Biochemist: The target is S-adenosylmethionine decarboxylase proenzyme from Comamonadaceae: MRGLHLTADLYQCRCEGRWLTDAQQLGQFARQAAEAVGLVVEREMAHVDASGGAMAALLLAGSHVCLHTWPQERGVTVDVCLAHAQDDFSAKARGLMFALVQRFQPEWTEQRSLDRGDGE

The starting minibinder is: SITFDDIFDLAEEADASEGEEFDLRYKIFKEAVNVADYSYFSKDEVRVVKFIESLLDSRYEEYLAAQ

In silico complex, binder last:
Amino acid sequence: MRGLHLTADLYQCRCEGRWLTDAQQLGQFARQAAEAVGLVVEREMAHVDASGGAMAALLLAGSHVCLHTWPQERGVTVDVCLAHAQDDFSAKARGLMFALVQRFQPEWTEQRSLDRGDGE
Amino acid sequence: SITFDDIFDLAEEADASEGEEFDLRYKIFKEAVNVADYSYFSKDEVRVVKFIESLLDSRYEEYLAAQ
């Protein structure tokens, strides 16, 4: 097993609107959450897309985190992909996803987990 | 014995709930955190438990203030 990829689609988020439009705030929060679970962030990126959606990304050693919002729909997509080389990457990935999801206060979510490198 | 997975599942169930259900589930989560034997947890698991506990504690304070 080479890593863990967690995804979450968040629906009807009740958070303040700035969390759906302020890409810099998202990137800063994501970095803080990653550091809180013991991850070392190498690069933080933030961008507002043409439709006004906020995008944020973190790059880590062999790993990444991505956030993308749709403010008009109050939706968010979250990706947490941690490489096997991170000690206890499962606990860290799950804790990080928990913090990111909670920030947006979604009314419901669809979450998926994929073990990278597994066959069949 | 209470595992990291047990605590994490309780945290997610609490965070997905509201009102009186949140109040009950938060207390169940806190009990699990309080009685767990952390000698069976990795260093990172303990760190994550403390982190998610702090997040739920903050939400619980907001819940109490809104009563």
């Amino acid at each position: 097993m080479r890593g863990l990829h967690l995804t979450a689609d968040l629906y009807q988020c009740r958070c303040e609107g700035r969390w759906l439009t302020d890409a810099q705030q998202l990137g800063q929060f994501a970095r803080q959450a990653a550091e809180a679970v013991g991850l070392v962030v190498e690069r933080e990126m933030a961008h507002v897309d043409a439709s006004g959606g906020a995008m944020a990304a973190l790059l880590l050693a062999g790993s990444h985190v991505c956030l993308h919002t749709w403010p008009q729909e109050r939706g968010v997509t979250v990706d947490v992909c941690l490489a096997h080389a991170q000690d206890d990457f499962s606990a860290k990935a799950r804790g990080l996803m928990f913090a990111l999801v909670q920030r947006f206060q979604p009314e419901w979510t669809e979450q998926r987990s994929l073990d990278r490198g597994d066959g069949e | 014995s209470i595992t990291f997975d047990d605590i994490f599942d309780l945290a997610e169930e609490a965070d997905a709930s509201e009102g009186e259900e949140f109040d009950l589930r938060y207390k169940i989560f806190k009990e699990a955190v309080n009685v767990a034997d952390y000698s069976y947890f990795s260093k990172d698991e303990v760190r994550v438990v403390k982190f998610i506990e702090s997040l739920l504690d903050s939400r619980y304070e907001e819940y109490l203030a809104a009563q």

Structural biologist: All structures and effects on binding here are a prediction model's presumably sensible guesses, not measurements.

Biochemist: What does the first step, p.Glu18Asn/p.Asp44Lys/p.Leu55Ser, do to the binder?

Structural biologist: Glu18 and Asp44 form salt bridges with target Arg14 and Lys92, respectively, while Leu55 rests on target Phe98 and Ala99. The variant ranks far worse, with no reliable binding pose. Giving up two charge pairs and a hydrophobic contact could explain it, though their shares are unknown.

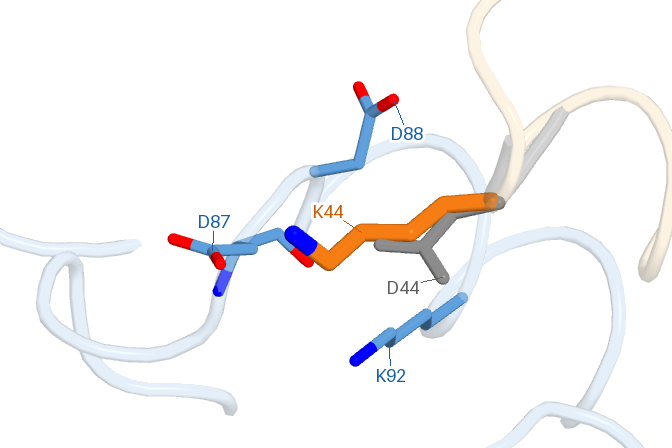
Binder p.Asp44Lys on the parent's pose near target Asp87, Asp88 and Lys92, with the old side chain gray, the new orange and target residues blue. Here and below, any dashes link polar atoms that lie close in one sampled model; a bond that most other predictions lack is treated as absent in the text.

Biochemist: How about p.Asp5His/p.Glu45Asp/p.Arg47Gln?

Structural biologist: Asp5 pairs with target Arg94, Glu45 sits near the target's similarly charged Asp88, and Arg47 lies against target Val37 and Gly38. Predicted affinity is far lower, and placement becomes uncertain. The mutations probably sacrifice a salt bridge and some packing while keeping the acidic repulsion.

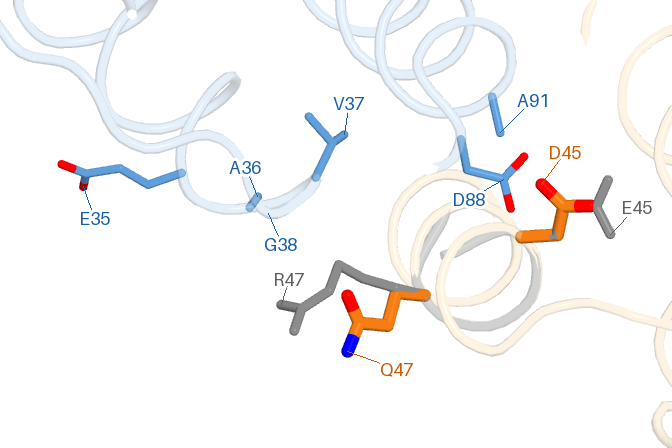
Binder p.Glu45Asp/p.Arg47Gln on the parent's pose, near target Val37, Gly38 and Asp88.

Biochemist: And p.Glu12Phe/p.Asp15Trp/p.Ile52Val?

Structural biologist: All three original residues touch target Phe98, and Asp15 also hydrogen-bonds to target Gln102. This one underperforms in silico. Each replacement still reaches Phe98, but Trp15 meets Gln102 without the hydrogen bond, a loss that aromatic bulk may not repay.

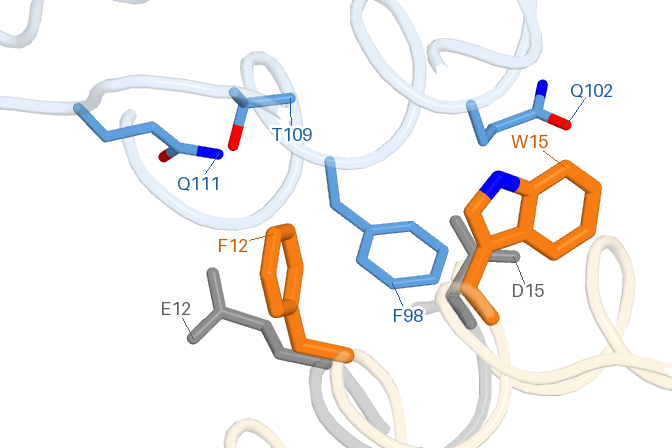
Binder p.Glu12Phe/p.Asp15Trp beside target Phe98, Gln102 and Gln111.

Biochemist: What does p.Leu55Met do alone?

Structural biologist: Leu55 contacts target Phe98 and Ala99, and the predicted effect of replacing it is negative. The binder adopts a different pose, with its new methionine against the target's Met45, Ala46 and Met55. Perhaps this flexible, greasy side chain favors a competing hydrophobic patch.

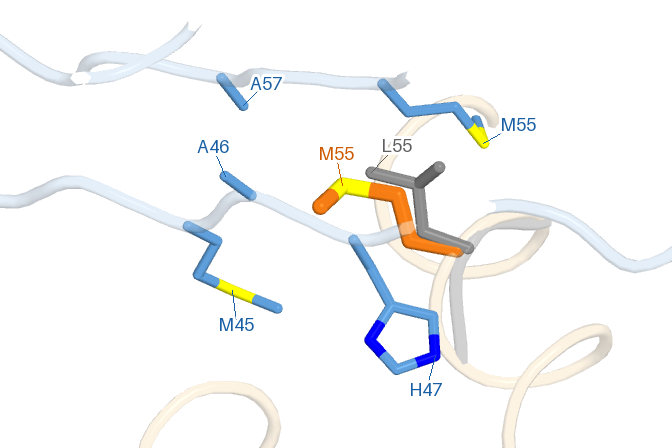
Binder p.Leu55Met, with the parent superimposed on the variant, near target Met45, Ala46 and Met55.

Biochemist: What about p.Glu12Met/p.Arg47Phe?

Structural biologist: Glu12 leans on target Phe98, and Arg47 on target Val37 and Gly38. The pair ranks much worse, and no convincing complex emerges. Adding hydrophobicity beside nonpolar target residues is apparently insufficient, but neither mutation can be singled out.

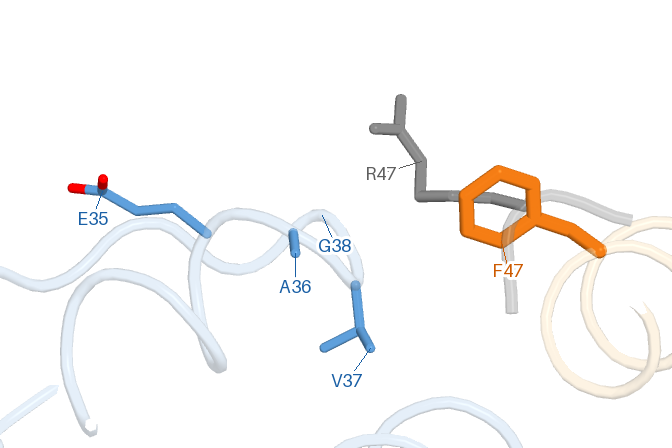
Binder p.Arg47Phe beside target Glu35, Ala36, Val37 and Gly38.

Biochemist: And p.Ile52Val by itself?

Structural biologist: Ile52, in the binder's third helix, sits against target Phe98. Valine ranks better, and this variant becomes the parent. Val52 keeps that contact, while binder Asp9 gains a salt bridge to target Arg94. Trimming one carbon may let the helices settle more comfortably. It also suggests that the aromatic replacements caused the earlier loss when they accompanied this mutation.

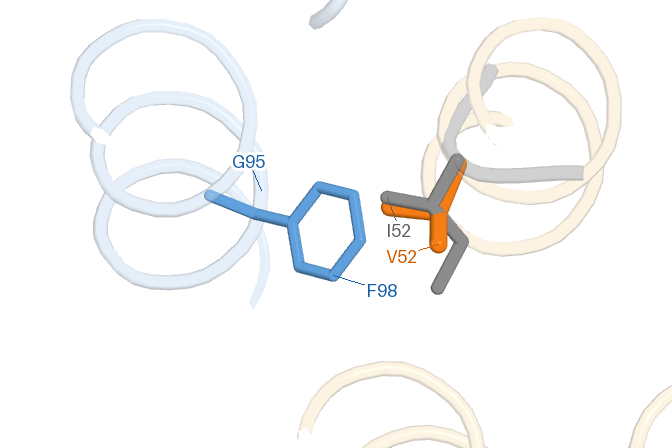
Binder p.Ile52Val beside target Gly95 and Phe98.

Biochemist: On that parent, how does p.Val48Trp/p.Leu55Gln fare?

Structural biologist: Val48 nestles against target Val37 and Ala91, and Leu55 against target Phe98 and Ala99. The predicted effect is strongly negative, leaving no trustworthy pose. Tryptophan may be too large for the valine's space, and glutamine may weaken the hydrophobic packing.

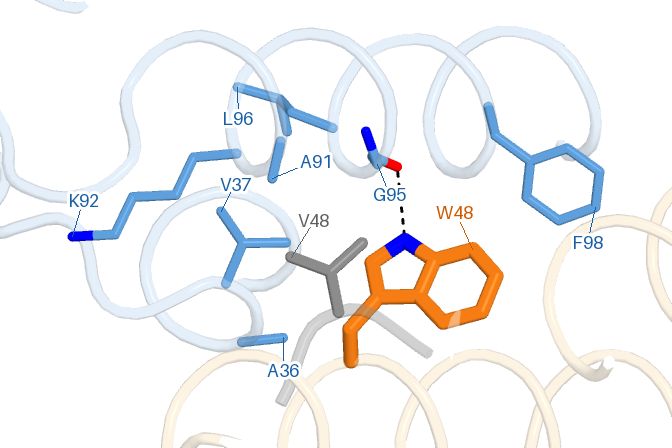
Binder p.Val48Trp among target Val37, Ala91, Lys92 and Gly95.

Biochemist: What happens with p.Glu18Ser/p.Val52Ile/p.Glu62Ala?

Structural biologist: Glu18 pairs with target Arg14, Val52 touches target Phe98, and Glu62 has no stable partner. The variant ranks far worse. The binder repositions, with Ile52 on target Met45, Ala62 grazing target Ala50 and Ser18 unengaged. Losing the salt bridge while restoring isoleucine plausibly undermines the original arrangement.

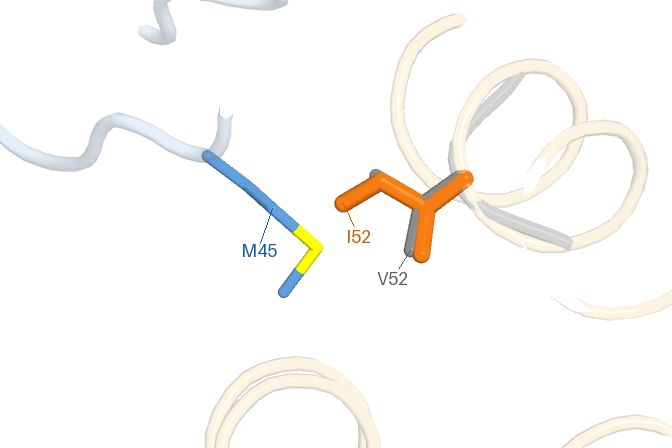
Binder p.Val52Ile, with the parent superimposed on the variant, near target Met45.

Biochemist: How about p.Phe8Asn/p.Phe51Trp/p.Leu55Pro?

Structural biologist: Phe8 covers target Arg94, Gly95 and Phe98. Phe51 fits against target Ala33, Ala36, Val37 and Ala99, and Leu55 meets target Phe98 and Ala99. Predicted affinity is much lower, with no dependable placement. Proline probably disrupts the third helix, while tryptophan may crowd its site and asparagine removes nonpolar surface.

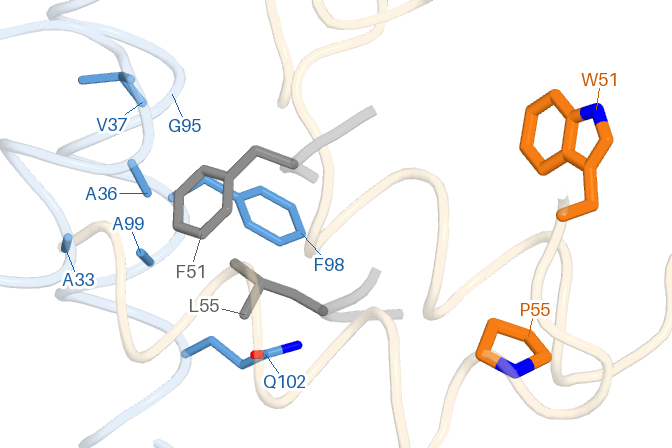
Binder p.Phe51Trp/p.Leu55Pro on the parent's pose, near target Ala33, Val37, Phe98 and Ala99.

Biochemist: And p.Asp15Met/p.Asp44Arg/p.Leu55Gln?

Structural biologist: Asp15 hydrogen-bonds to target Gln102, Asp44 pairs with target Lys92, and Leu55 contacts target Phe98 and Ala99. This step greatly underperforms in silico, and the pose is unresolved. Methionine and arginine are poor substitutes for those two polar interactions, which may account for part of the loss.

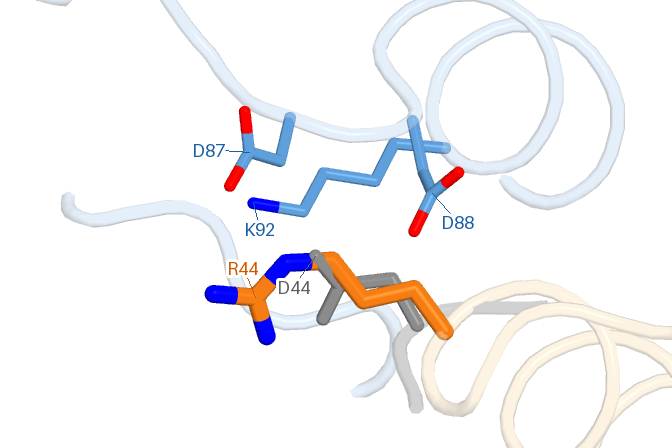
Binder p.Asp44Arg beside target Asp87, Asp88 and Lys92.

Biochemist: What comes of p.Phe8Val/p.Ser42Lys/p.Leu56Tyr?

Structural biologist: Phe8 and Leu56 both touch target Phe98, and Ser42, in a binder loop, hydrogen-bonds to target Asp88. The combination ranks far worse and cannot be placed reliably. It may disturb both the packing around that ring and the loop's attachment.

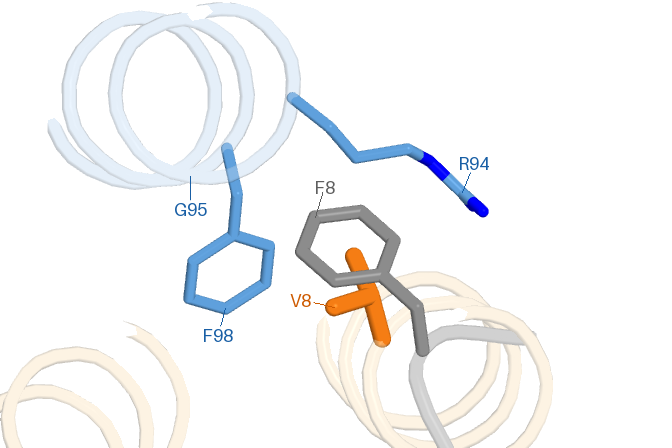
Binder p.Phe8Val beside target Arg94, Gly95 and Phe98.

Biochemist: What about p.Ser42Lys/p.Asp44Arg?

Structural biologist: Ser42 bonds to target Asp88, while Asp44 lies close to that same acid and pairs with target Lys92. Predicted affinity falls sharply, and no clear pose remains. Positive charges might seem suited to Asp88, but they probably cost the existing bonds and repel Lys92.

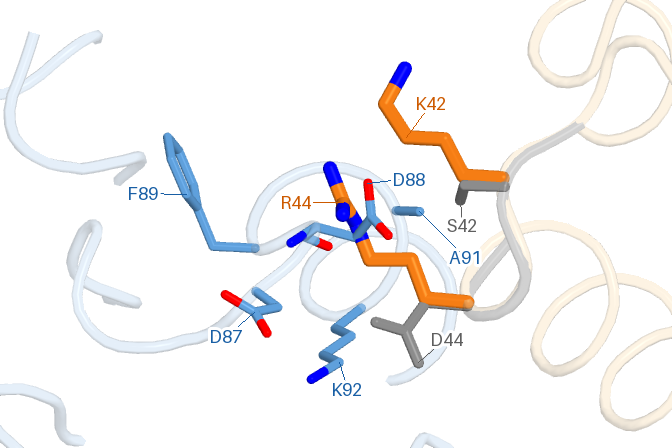
Binder p.Ser42Lys/p.Asp44Arg on the parent's pose, near target Asp87, Asp88 and Lys92.

Biochemist: How does p.Glu18Arg/p.Leu55Lys/p.Ser58Ala fare?

Structural biologist: Glu18 bridges to target Arg14, Leu55 rests on target Phe98 and Ala99, and Ser58 makes no lasting contact. The variant outperforms in silico and becomes the parent. Arg18 lies against Arg14 despite their like charges and forms a salt bridge with target Glu107. Lys55 only brushes target Phe29, Phe98, Ala99 and Gln102, and Ala58 stays unengaged. Binder Glu12 also gains a salt bridge to target Arg94. The new charge pairs may outweigh the lighter packing, though no mutation is isolated.

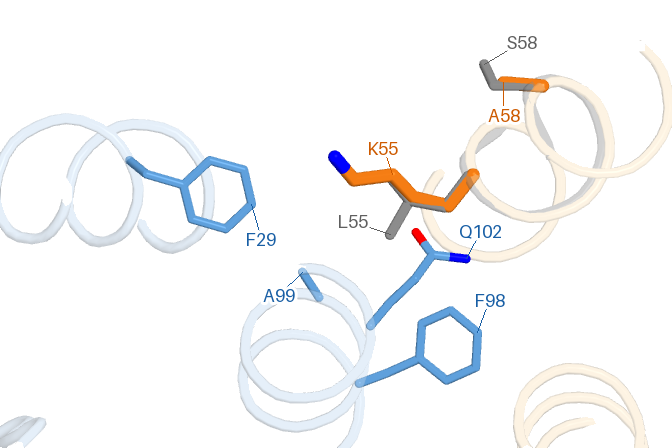
Binder p.Leu55Lys/p.Ser58Ala with target Phe29, Phe98, Ala99 and Gln102.

Biochemist: From there, what about p.Ala11Tyr/p.Lys55Leu?

Structural biologist: Ala11 sits against target Phe98, which Lys55 skims along with its neighbors. The predicted effect is strongly negative, without a credible pose. Since earlier parents accommodate Leu55, the likelier cause is tyrosine crowding the space beside Phe98.

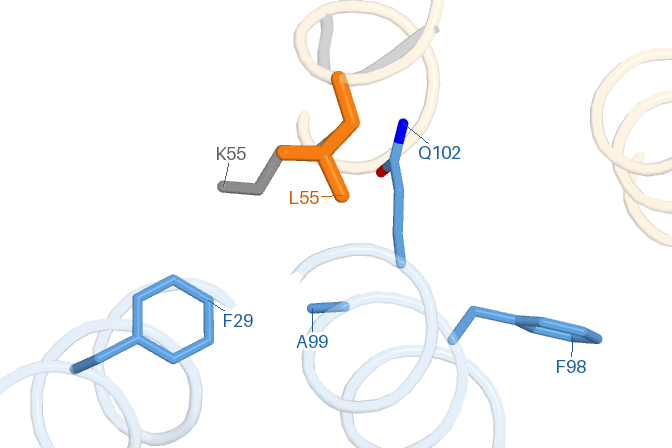
Binder p.Lys55Leu near target Phe29, Phe98, Ala99 and Gln102.

Biochemist: And p.Asp15His/p.Asp44His?

Structural biologist: Asp15 supplies the hydrogen bond to target Gln102, and Asp44 the salt bridge to target Lys92. This ranks much worse. Both histidines keep the same neighbors but lose those bonds. Binder Arg18 also loses its packing against target Arg14, although binder Lys55 gains a backbone hydrogen bond with Gln102. Simply filling these positions seems insufficient without the polar pairing.

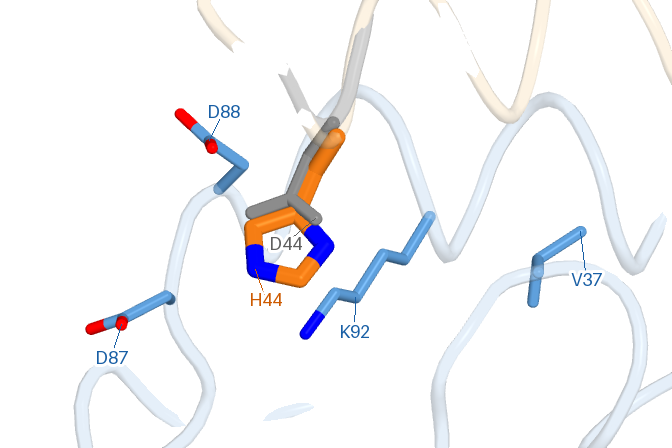
Binder p.Asp44His near target Val37, Asp88 and Lys92.

Biochemist: What does p.Thr3Ser/p.Leu24Lys/p.Ser54Lys do?

Structural biologist: None of these binder residues consistently touches the target. Predicted affinity is higher, so all three mutations carry forward. The replacements make no steady contact either, though binder Lys55 now settles against target Ala99 and Gln102. The effect may be indirect, and the contacts do not reveal its cause.

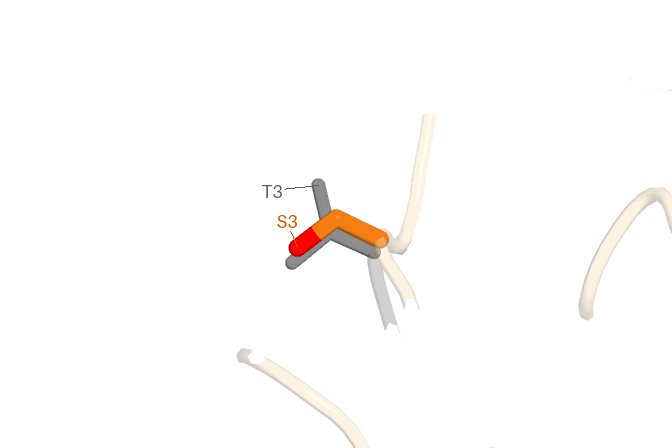
Binder p.Thr3Ser, with no target residue near enough to show.

Biochemist: How about p.Phe8Ile/p.Glu12Val?

Structural biologist: Phe8 spans target Arg94, Gly95 and Phe98, and Glu12 pairs with that arginine. The variant ranks better and is kept. Ile8 retains only the Arg94 contact, while Val12 lightly touches target Arg94, Phe98 and Gln111. Binder Ala11 regains packing against Phe98, and binder Val48 loses target Ala91. Smaller side chains might let the first helix sit more snugly, but the contacts alone do not explain the gain.

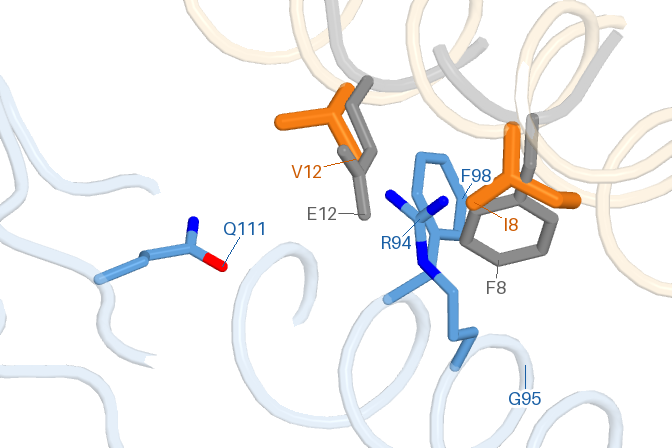
Binder p.Phe8Ile/p.Glu12Val near target Arg94, Gly95, Phe98 and Gln111.

Biochemist: Which design ranks best overall?

Structural biologist: That one, which ranks far better than the start and has a confidently predicted interface. It carries p.Thr3Ser/p.Phe8Ile/p.Glu12Val/p.Glu18Arg/p.Leu24Lys/p.Ile52Val/p.Ser54Lys/p.Leu55Lys/p.Ser58Ala.

Its sequence is: SISFDDIIDLAVEADASRGEEFDKRYKIFKEAVNVADYSYFSKDEVRVVKFVEKKLDARYEEYLAAQ

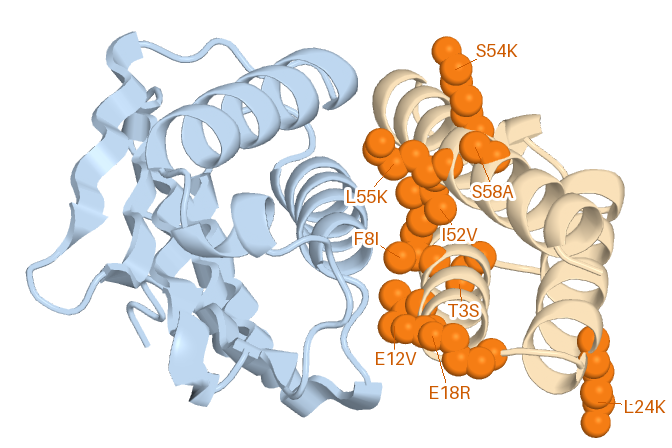
The whole final complex, with the target pale blue, the binder pale orange and side chains that differ from the start as orange spheres.

Biochemist: So what does this target want from a binder?

Structural biologist: The predictions favor a closely fitted hydrophobic center. Binder Ala11, Val52 and Leu56 surround target Phe98, Val48 meets target Val37, and Phe51 covers target Ala33, Ala36, Val37 and Ala99. Valine over isoleucine at binder position 52 is the only gain traced to a single mutation.

Around that center, they favor specific polar partners: binder Asp5 and Asp9 for target Arg94, Asp15 for target Gln102, Ser42 for target Asp88, and Asp44 for target Lys92. In the final model, binder arginines also hydrogen-bond to the target's backbone, Arg18 at Pro106 and Arg47 at Glu35 and Ala36. Binder Ile8, Val12 and Lys55 suit the interface in the combinations seen.

They disfavor large aromatics at binder positions 11 and 48, proline within the third helix, positive charges at 42 and 44, and replacing the aspartates at 15 and 44. Those warnings come from combined mutations, so each remains an inference.